The target was an MPN domain-containing protein from Pediococcus, possibly a single domain of it. The site was a patch of helices, strands and loops where hydrophobic side chains lay among charged ones.

Target sequence: MKNKTPVKQIKTARRPFDEMAQYTNEELLQIFLSEELSSANQKKMIENFWRLVPDISLFALLYNSEKRQIFSDYPHLNRQFLACLELGRRVELAPHKIVGEIFGSRQIGEHLIHIQKSYRQERLTLLCLNTKNKIIFQKMIFKGGLNSATVHPREIFFEALRVSANKIMVTHNHPSGDVSPSQQDIQFTKRLKECGILMGIELLDHIITGTEAYYSFAEQHLI

Starting nanobody (VHH): QVQLQESGGGLVQAGGSLRLSCAASRSLSSSFIRNWYRQPPGMQRELVATIFSNGTIVYADSVKGRFTISRDRARNTVYLQMNSLKPEDTGVYYCNANRIRRRGLPDLSYWGQGTQVTVSS

Co-folded model of the target and the binder:
Amino acid sequence: MKNKTPVKQIKTARRPFDEMAQYTNEELLQIFLSEELSSANQKKMIENFWRLVPDISLFALLYNSEKRQIFSDYPHLNRQFLACLELGRRVELAPHKIVGEIFGSRQIGEHLIHIQKSYRQERLTLLCLNTKNKIIFQKMIFKGGLNSATVHPREIFFEALRVSANKIMVTHNHPSGDVSPSQQDIQFTKRLKECGILMGIELLDHIITGTEAYYSFAEQHLI
Amino acid sequence: QVQLQESGGGLVQAGGSLRLSCAASRSLSSSFIRNWYRQPPGMQRELVATIFSNGTIVYADSVKGRFTISRDRARNTVYLQMNSLKPEDTGVYYCNANRIRRRGLPDLSYWGQGTQVTVSS
């Protein structure tokens, strides 16, 4: 039997450009400086910026002493600039909230690839669901590799019971990109399934993500 | 296009052994998961064993301890050694190779034609 699953176009969920995304790096610097400095002083400050940071990707390599010298003639402005950059960094690194209704392992698996591809360590995340398969709660349970000593089902079911979950799903990333489960992943998933049967809180799926791929225990009939 | 071919099925007495083979017409990449399924008479197809590219192996509870899946990468072949066979093991056995779900690629699954295993009491 040849089972050719229909090709669904993966929608690249590219958000509409915001106003700031249309500007060049030079224009963004000009916007930042325009209310504070004359056009001659803006030009000097932008020239000094590029002298210290010839390519924008190199900014992260500056020592703090070098960062303080970017707009050294204007130390208050320099400090404001650094504060804005740090806030921007924190916004980009903030965990994305996983929201919505789960319609199937493919739909949520492809979404989780996007959310979890920035994680540099394995993170195990619990998703708690209501009777309509809406995600009502999420929590990172553990950071680091899964083994029998690191994650116990009681930690998962404590959270699930606290929010009156009808079902749960668990997910973790493999930073290597290889989504094959380890033996420990298999054993953990089996134990969770067994506990879920006893507790009346079904384990709907376990999804492992890599950078471009996912593995679903439910799709592969391992739970 | 890959073709999977099972061999080694047949009639065997309870307590006996069979070794099934699944030869692939070409090498399959590490993105493929290799499985054995079976379909008992009048029942739905069920997973029997899985071997992942990283070497992890999973068995159905009903066959654990009696069946062994293995792989010969050089011959592009996956095996199922079935020991201590029971009448309940009777069915058509299929090998299967599934590509892991990857963004931007279609799902891909290859199936063999199936081989009959009959275990008499």

Residues are numbered sequentially along each chain, not by an antibody scheme. All structures, and the binding outcomes drawn from them, were computed rather than measured. Each mutant was made from the best design so far, the incumbent, and its replacements were kept only if it outranked that design.

## Position 104

The first mutant had histidine in place of the binder's Gly104, a CDR3 residue with no steady target contact. Computed binding held level. The histidine only grazed the target's Glu212, probably too lightly to matter.

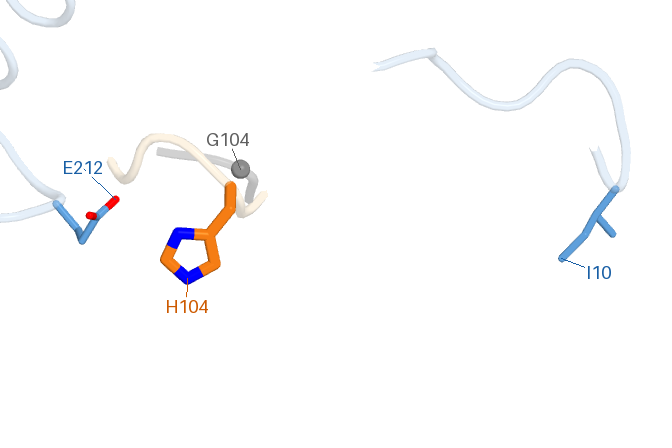
Histidine in place of Gly104 near Glu212, with the old side chain gray, the new one orange and target residues blue. Dashes in these pictures mark polar contacts in a single prediction; the text counts only contacts that most of the models share.

## Positions 54 and 56

In CDR2, valine went in place of Asn54 and serine in place of Thr56. Both originals hydrogen-bonded to the backbone of the target's Pro181, while Asn54 also lay against Ser180 and Thr56 against Gln183. The modelled interface deteriorated. Serine kept its bond but lost the packing; valine kept the packing but had no side-chain donor. The missing bond was a plausible cause, though neither replacement was tested alone.

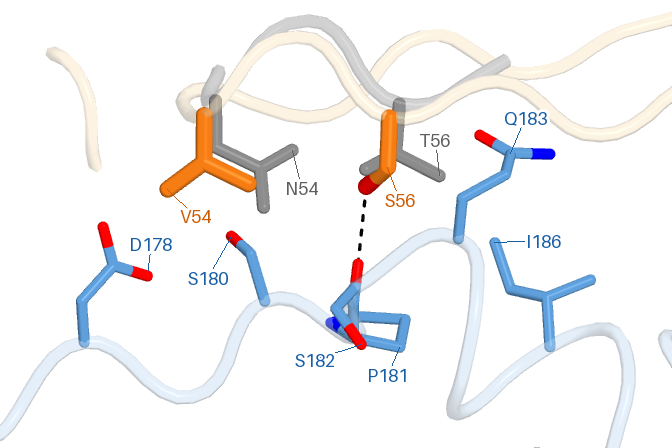
Valine at 54 and serine at 56 beside the target's Ser180, Pro181 and Gln183.

## Positions 52 and 101

This mutant carried tyrosine in place of Phe52 in CDR2 and isoleucine in place of Arg101 in CDR3. Phe52 rested on the target's Ser180, Pro181, Tyr215 and Leu222. Arg101 packed and paired backbones with Tyr214 and formed a salt bridge with Glu219, despite the like charge of nearby Arg106.

Computed binding went down. Tyrosine gained a hydrogen bond to Tyr215 but left Leu222, and isoleucine held only Tyr214. The binder's Arg103 also lost its salt bridge to Glu212, so several losses may have contributed.

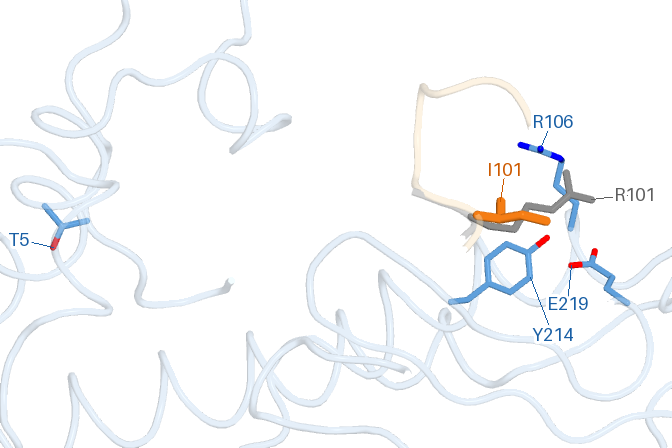
Isoleucine at 101 among the target's Arg106, Tyr214 and Glu219.

## Position 56

Leucine was put in place of Thr56, the binder's contact with Pro181 and Gln183. It was predicted to be severely damaging. Leucine reached the target's Ile186, but the bonds from positions 56 and 54 to Pro181 vanished, and the binder's Phe52 left Leu222. A larger side chain without a hydroxyl apparently unsettled its CDR2 neighbours.

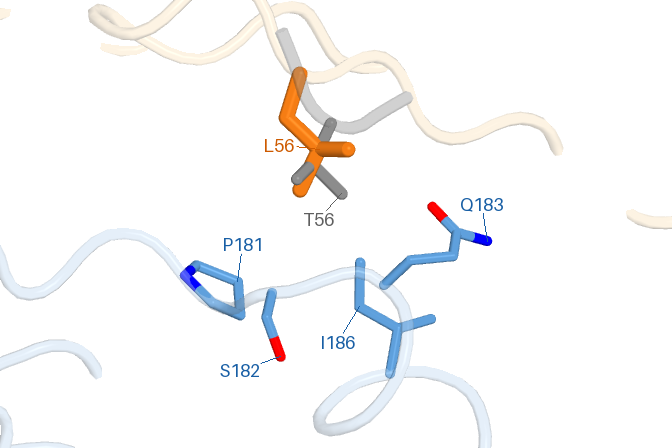
Leucine at 56 with the target's Pro181, Gln183 and Ile186.

## Position 102

Serine came in place of Arg102, a CDR3 residue that brushed the target's Glu212 and Ala213. The replacement was predicted to be tolerated. Serine touched the same residues just as faintly, suggesting that the arginine had contributed little.

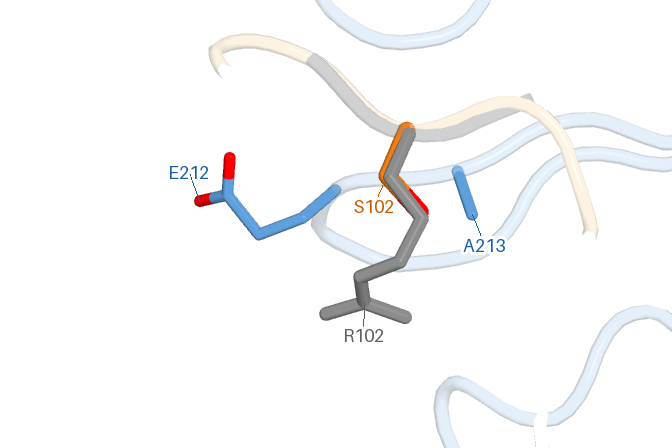
Serine at 102 near the target's Glu212 and Ala213.

## Positions 56 and 107

Serine in place of Thr56, the Pro181 and Gln183 contact, was paired with glutamine in place of Asp107, which formed a salt bridge from CDR3 to the target's Arg106. The modelled interface was about as good as the incumbent's. Serine preserved the Pro181 bond, while glutamine found no steady partner. The hydroxyl seemed to be what counted at 56, and the salt bridge appeared dispensable here.

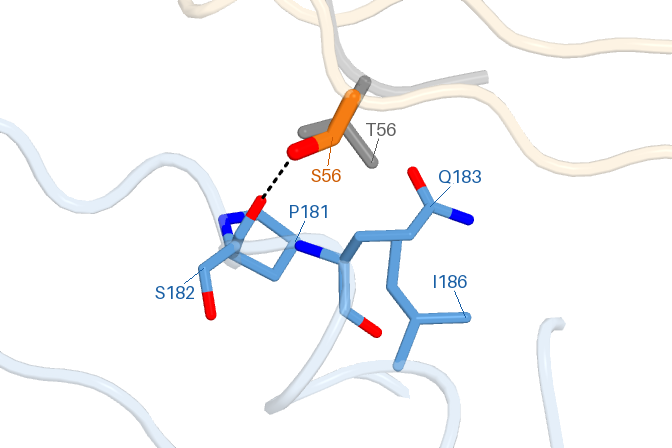
Serine at 56 beside the target's Pro181 and Gln183.

## Positions 101 and 103

CDR3 received isoleucine in place of Arg101 and tyrosine in place of Arg103. The arginines had salt bridges to the target's Glu219 and Glu212, respectively, and backbone bonds to Tyr214 and Glu212. Together the replacements were predicted to be damaging. The backbone bonds survived and isoleucine packed on Arg106 and Tyr214, but the original salt bridges were gone. A new one from the binder's Arg102 to Glu212 apparently did not compensate.

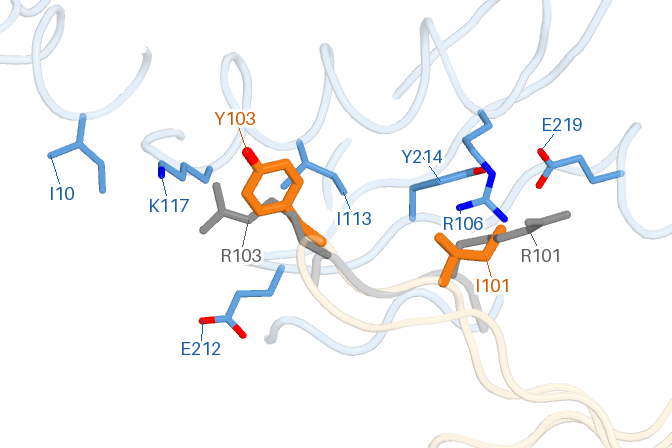
Isoleucine at 101 and tyrosine at 103 with the target's Arg106, Glu212, Tyr214 and Glu219.

## Positions 101 and 103 again

The same arginines, partners of the target's Glu219 and Glu212, were exchanged differently: tryptophan in place of Arg101 and threonine in place of Arg103. Computed binding fell sharply. The mutant could not be placed reliably on the target, so no contacts were available to explain the fall.

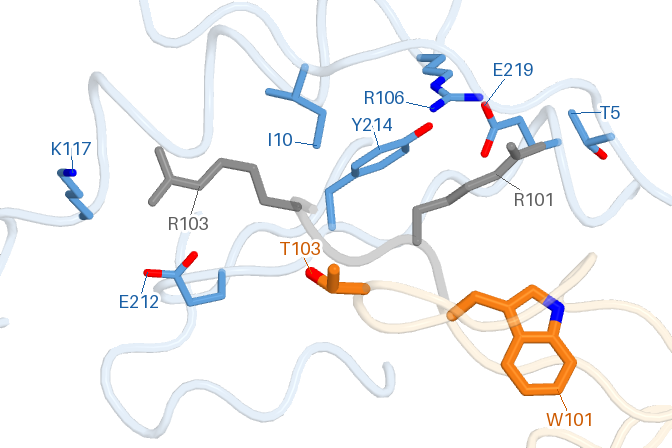
Tryptophan at 101 and threonine at 103, overlaid on the incumbent's pose near the target's Glu212, Tyr214 and Glu219.

## Positions 35 and 52

Glutamine in place of Asn35, a CDR1 residue without steady target contact, accompanied tyrosine in place of Phe52, which lay across the target's Ser180, Pro181, Tyr215 and Leu222. The modelled interface deteriorated badly, leaving no trustworthy binding orientation. Tyrosine at 52 had now appeared in two weaker mutants, but never alone.

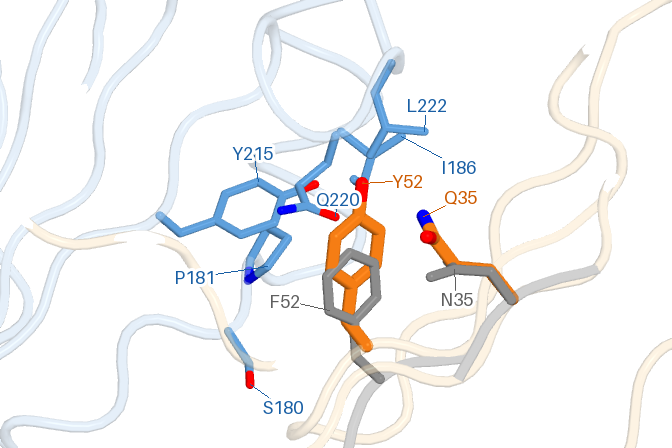
Glutamine at 35 and tyrosine at 52, overlaid on the incumbent's pose near the target's Pro181, Tyr215 and Leu222.

## Position 101

Leucine alone went in place of Arg101, the binder's link to Tyr214 and Glu219. Computed binding dropped. Leucine kept the backbone bond and packed on the target's Arg106, Glu110 and Tyr214, but could make no polar contact with either glutamate. Hydrophobic packing alone seemed insufficient on this charged surface.

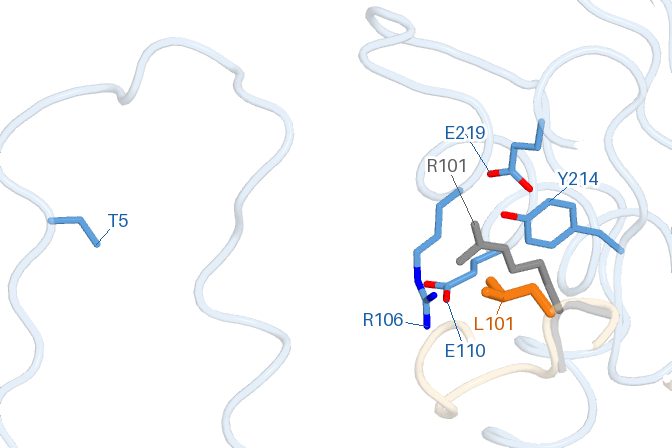
Leucine at 101 among the target's Arg106, Glu110, Tyr214 and Glu219.

## Positions 58 and 102

This mutant had isoleucine in place of Val58, which sat in CDR2 against the target's Ile186 and Leu222, and alanine in place of Arg102, which skimmed Glu212 and Ala213. The pair was predicted to be damaging. Isoleucine kept valine's partners and alanine settled on Ala213, but the binder's Phe52 lost Leu222. That loss may have mattered, though its cause was unclear.

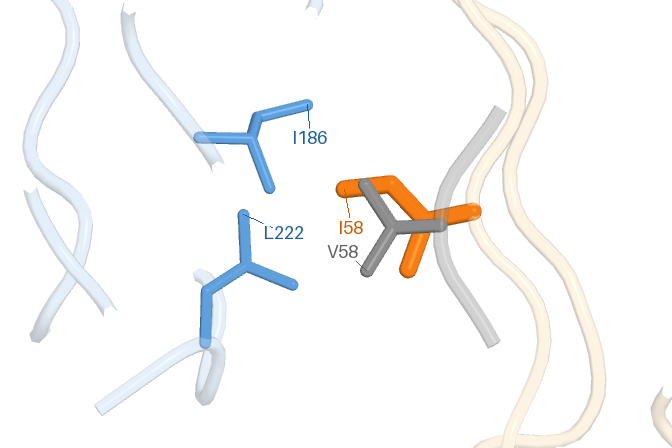
Isoleucine at 58 against the target's Ile186 and Leu222.

## Positions 107 and 108

In CDR3, asparagine stood in place of Asp107, the partner of the target's Arg106, and tyrosine in place of Leu108, which had no steady contact. The modelled interface deteriorated. Asparagine hardly reached Arg106, and tyrosine engaged nothing consistently. Since an earlier mutant had tolerated losing this salt bridge, the contacts did not readily explain the decline.

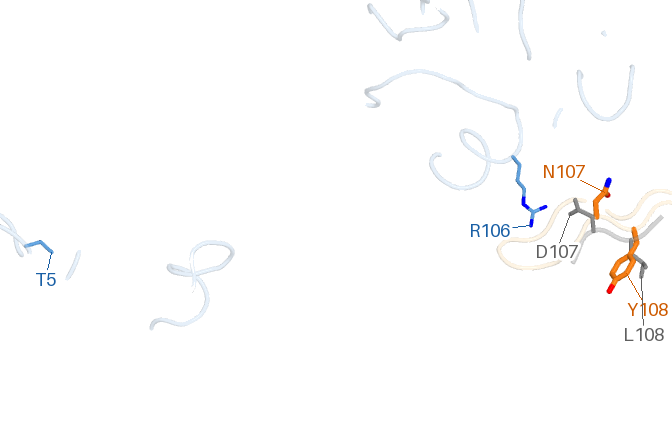
Asparagine at 107 and tyrosine at 108 with the target's Arg106.

## Positions 58 and 103

Alanine in place of Val58, the contact with the target's Ile186 and Leu222, came with histidine in place of Arg103, which bound Glu212 but lay near the positive Lys117. Computed binding went up, and this mutant became the incumbent.

Alanine retained only Leu222, while the binder's framework Leu47 newly packed on His221 and Leu222. Histidine gave up the salt bridge, kept the backbone bond to Glu212 and hydrogen-bonded to the target's Glu110. The new framework packing or relief of charge repulsion could have helped; the replacements were not separated.

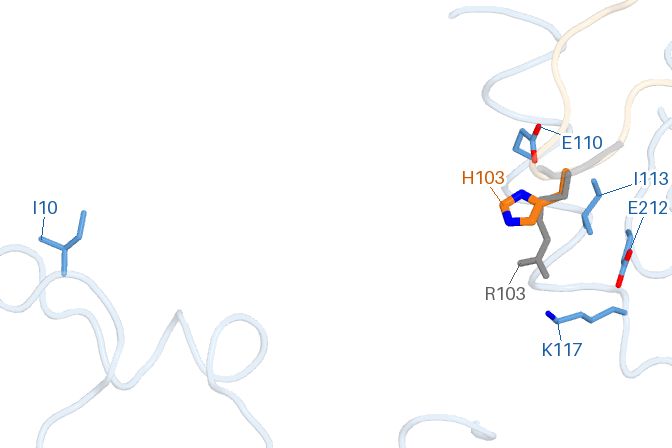
Histidine at 103 with the target's Glu110, Lys117 and Glu212.

## Position 102 again

On the new incumbent, tryptophan was put in place of Arg102, still only lightly touching the target's Glu212 and Ala213. This was predicted to be highly damaging, and no dependable complex emerged. Given serine's earlier neutrality, the bulky ring was a likelier cause than the lost charge.

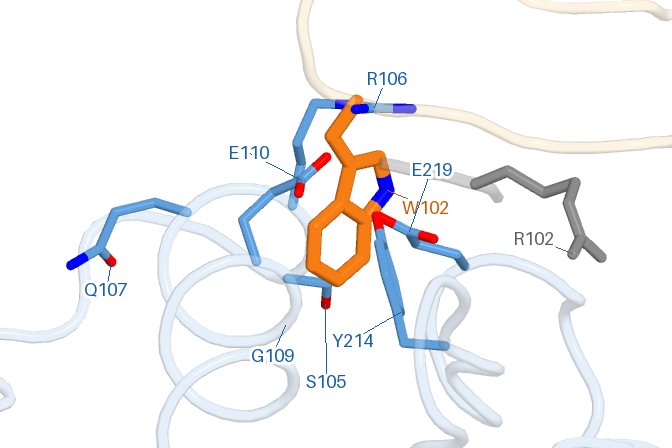
Tryptophan at 102, overlaid on the incumbent's pose with the target's Arg106, Glu110 and Tyr214.

## Position 58

Tryptophan went in place of Ala58, which touched only the target's Leu222. The modelled interface improved, and the replacement was carried forward. The indole spanned Ile186 and Leu222, although the binder's Leu47 lost contact with the latter. A broad ring probably covered this hydrophobic patch better than a methyl group could.

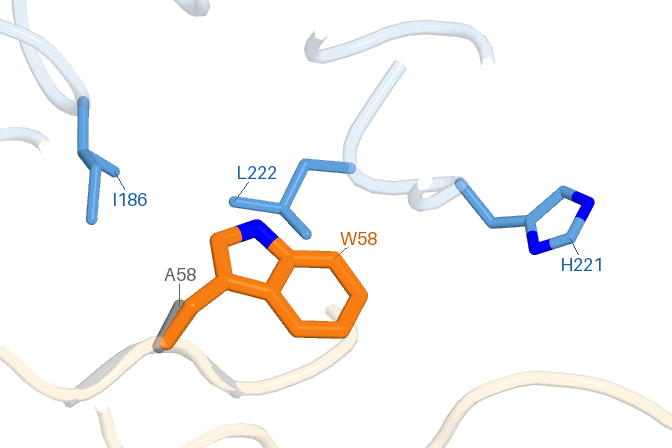
Tryptophan at 58 with the target's Ile186, His221 and Leu222.

## Positions 53 and 103

Arginine in place of Ser53, which hydrogen-bonded from CDR2 to the target's Ser180, was combined with lysine in place of His103, then held by its backbone bond to Glu212. Computed binding barely moved, so the incumbent stayed. Arginine only grazed Asp178 and Ser180, and lysine kept the backbone bond while bringing positive charge near the target's Lys117. Neither original side chain appeared essential.

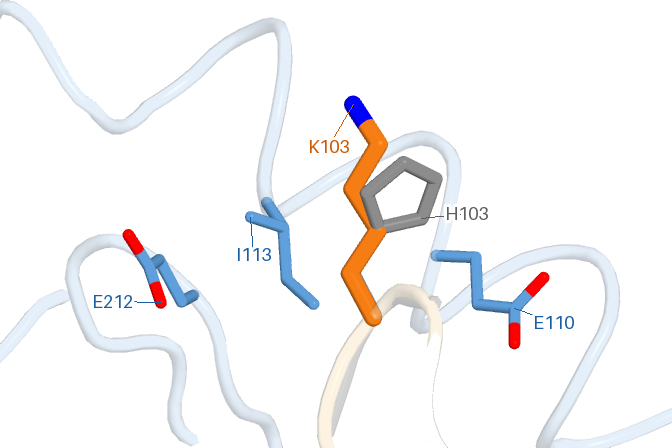
Lysine at 103 near the target's Glu110, Ile113 and Glu212.

## Positions 56 and 101

This mutant had serine in place of Thr56 and tyrosine in place of Arg101. Thr56 bonded to the target's Pro181 and by now packed on it, Gln183 and Ile186; Arg101 still held Tyr214 and Glu219 near Arg106. The pair was predicted to be advantageous and was kept.

Serine hydrogen-bonded to the backbone at Pro181 and Gln183, and the binder's Phe52 gained Ile186. Tyrosine kept the Tyr214 backbone bond, packed on the target's Arg106, Glu110, Ile113 and Tyr214, and hydrogen-bonded to Glu110. It plausibly supplied the polar contact that leucine and isoleucine had lacked, without arginine's repulsion, though serine may have shared the credit.

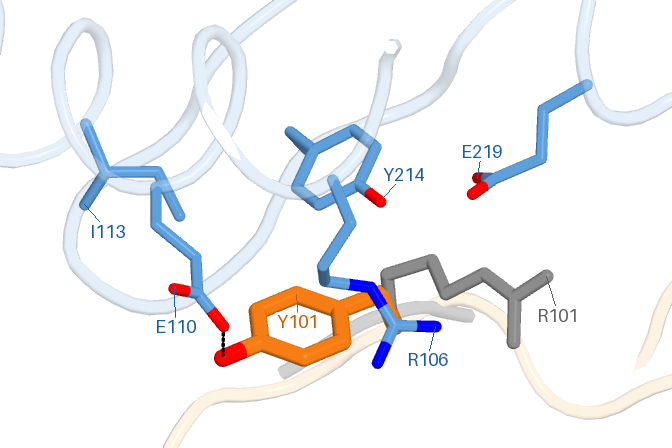
Tyrosine at 101 among the target's Arg106, Glu110, Ile113 and Tyr214.

## What the predictions favored

The best design carried Ser56, Trp58, Tyr101 and His103. Its computed binding was far above the starting nanobody's, and its interface was predicted with confidence.

Final sequence: QVQLQESGGGLVQAGGSLRLSCAASRSLSSSFIRNWYRQPPGMQRELVATIFSNGSIWYADSVKGRFTISRDRARNTVYLQMNSLKPEDTGVYYCNANRIYRHGLPDLSYWGQGTQVTVSS

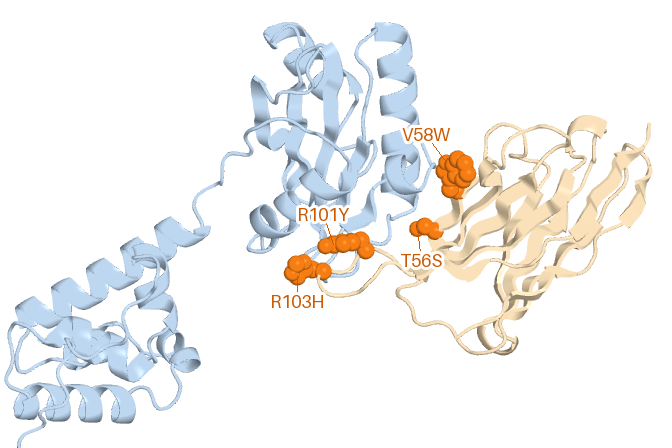
The final complex, with the target pale blue, the binder pale orange and side chains that differ from the start as orange spheres.

The predictions favored aromatic cover for the target's hydrophobic patch: the binder's Phe52 on Pro181, Ile186, Tyr215 and Leu222, and Trp58 on Ile186 and Leu222, with Ile33 and Leu47 alongside. The exposed target backbone at Pro181 suited small hydrogen-bond donors, asparagine at 54 and serine or threonine at 56.

In CDR3, the favored design paired its backbone at 101 and 103 with the target's Tyr214 and Glu212. Position 101 did best with a side chain that both packed and bonded to a glutamate, as tyrosine did, while 103 accepted histidine or lysine.

The predictions argued against leucine at 56, purely aliphatic side chains at 101 and tryptophan at 102. Tyrosine at 52 and tryptophan at 101 also warranted caution, although each was seen only alongside another replacement.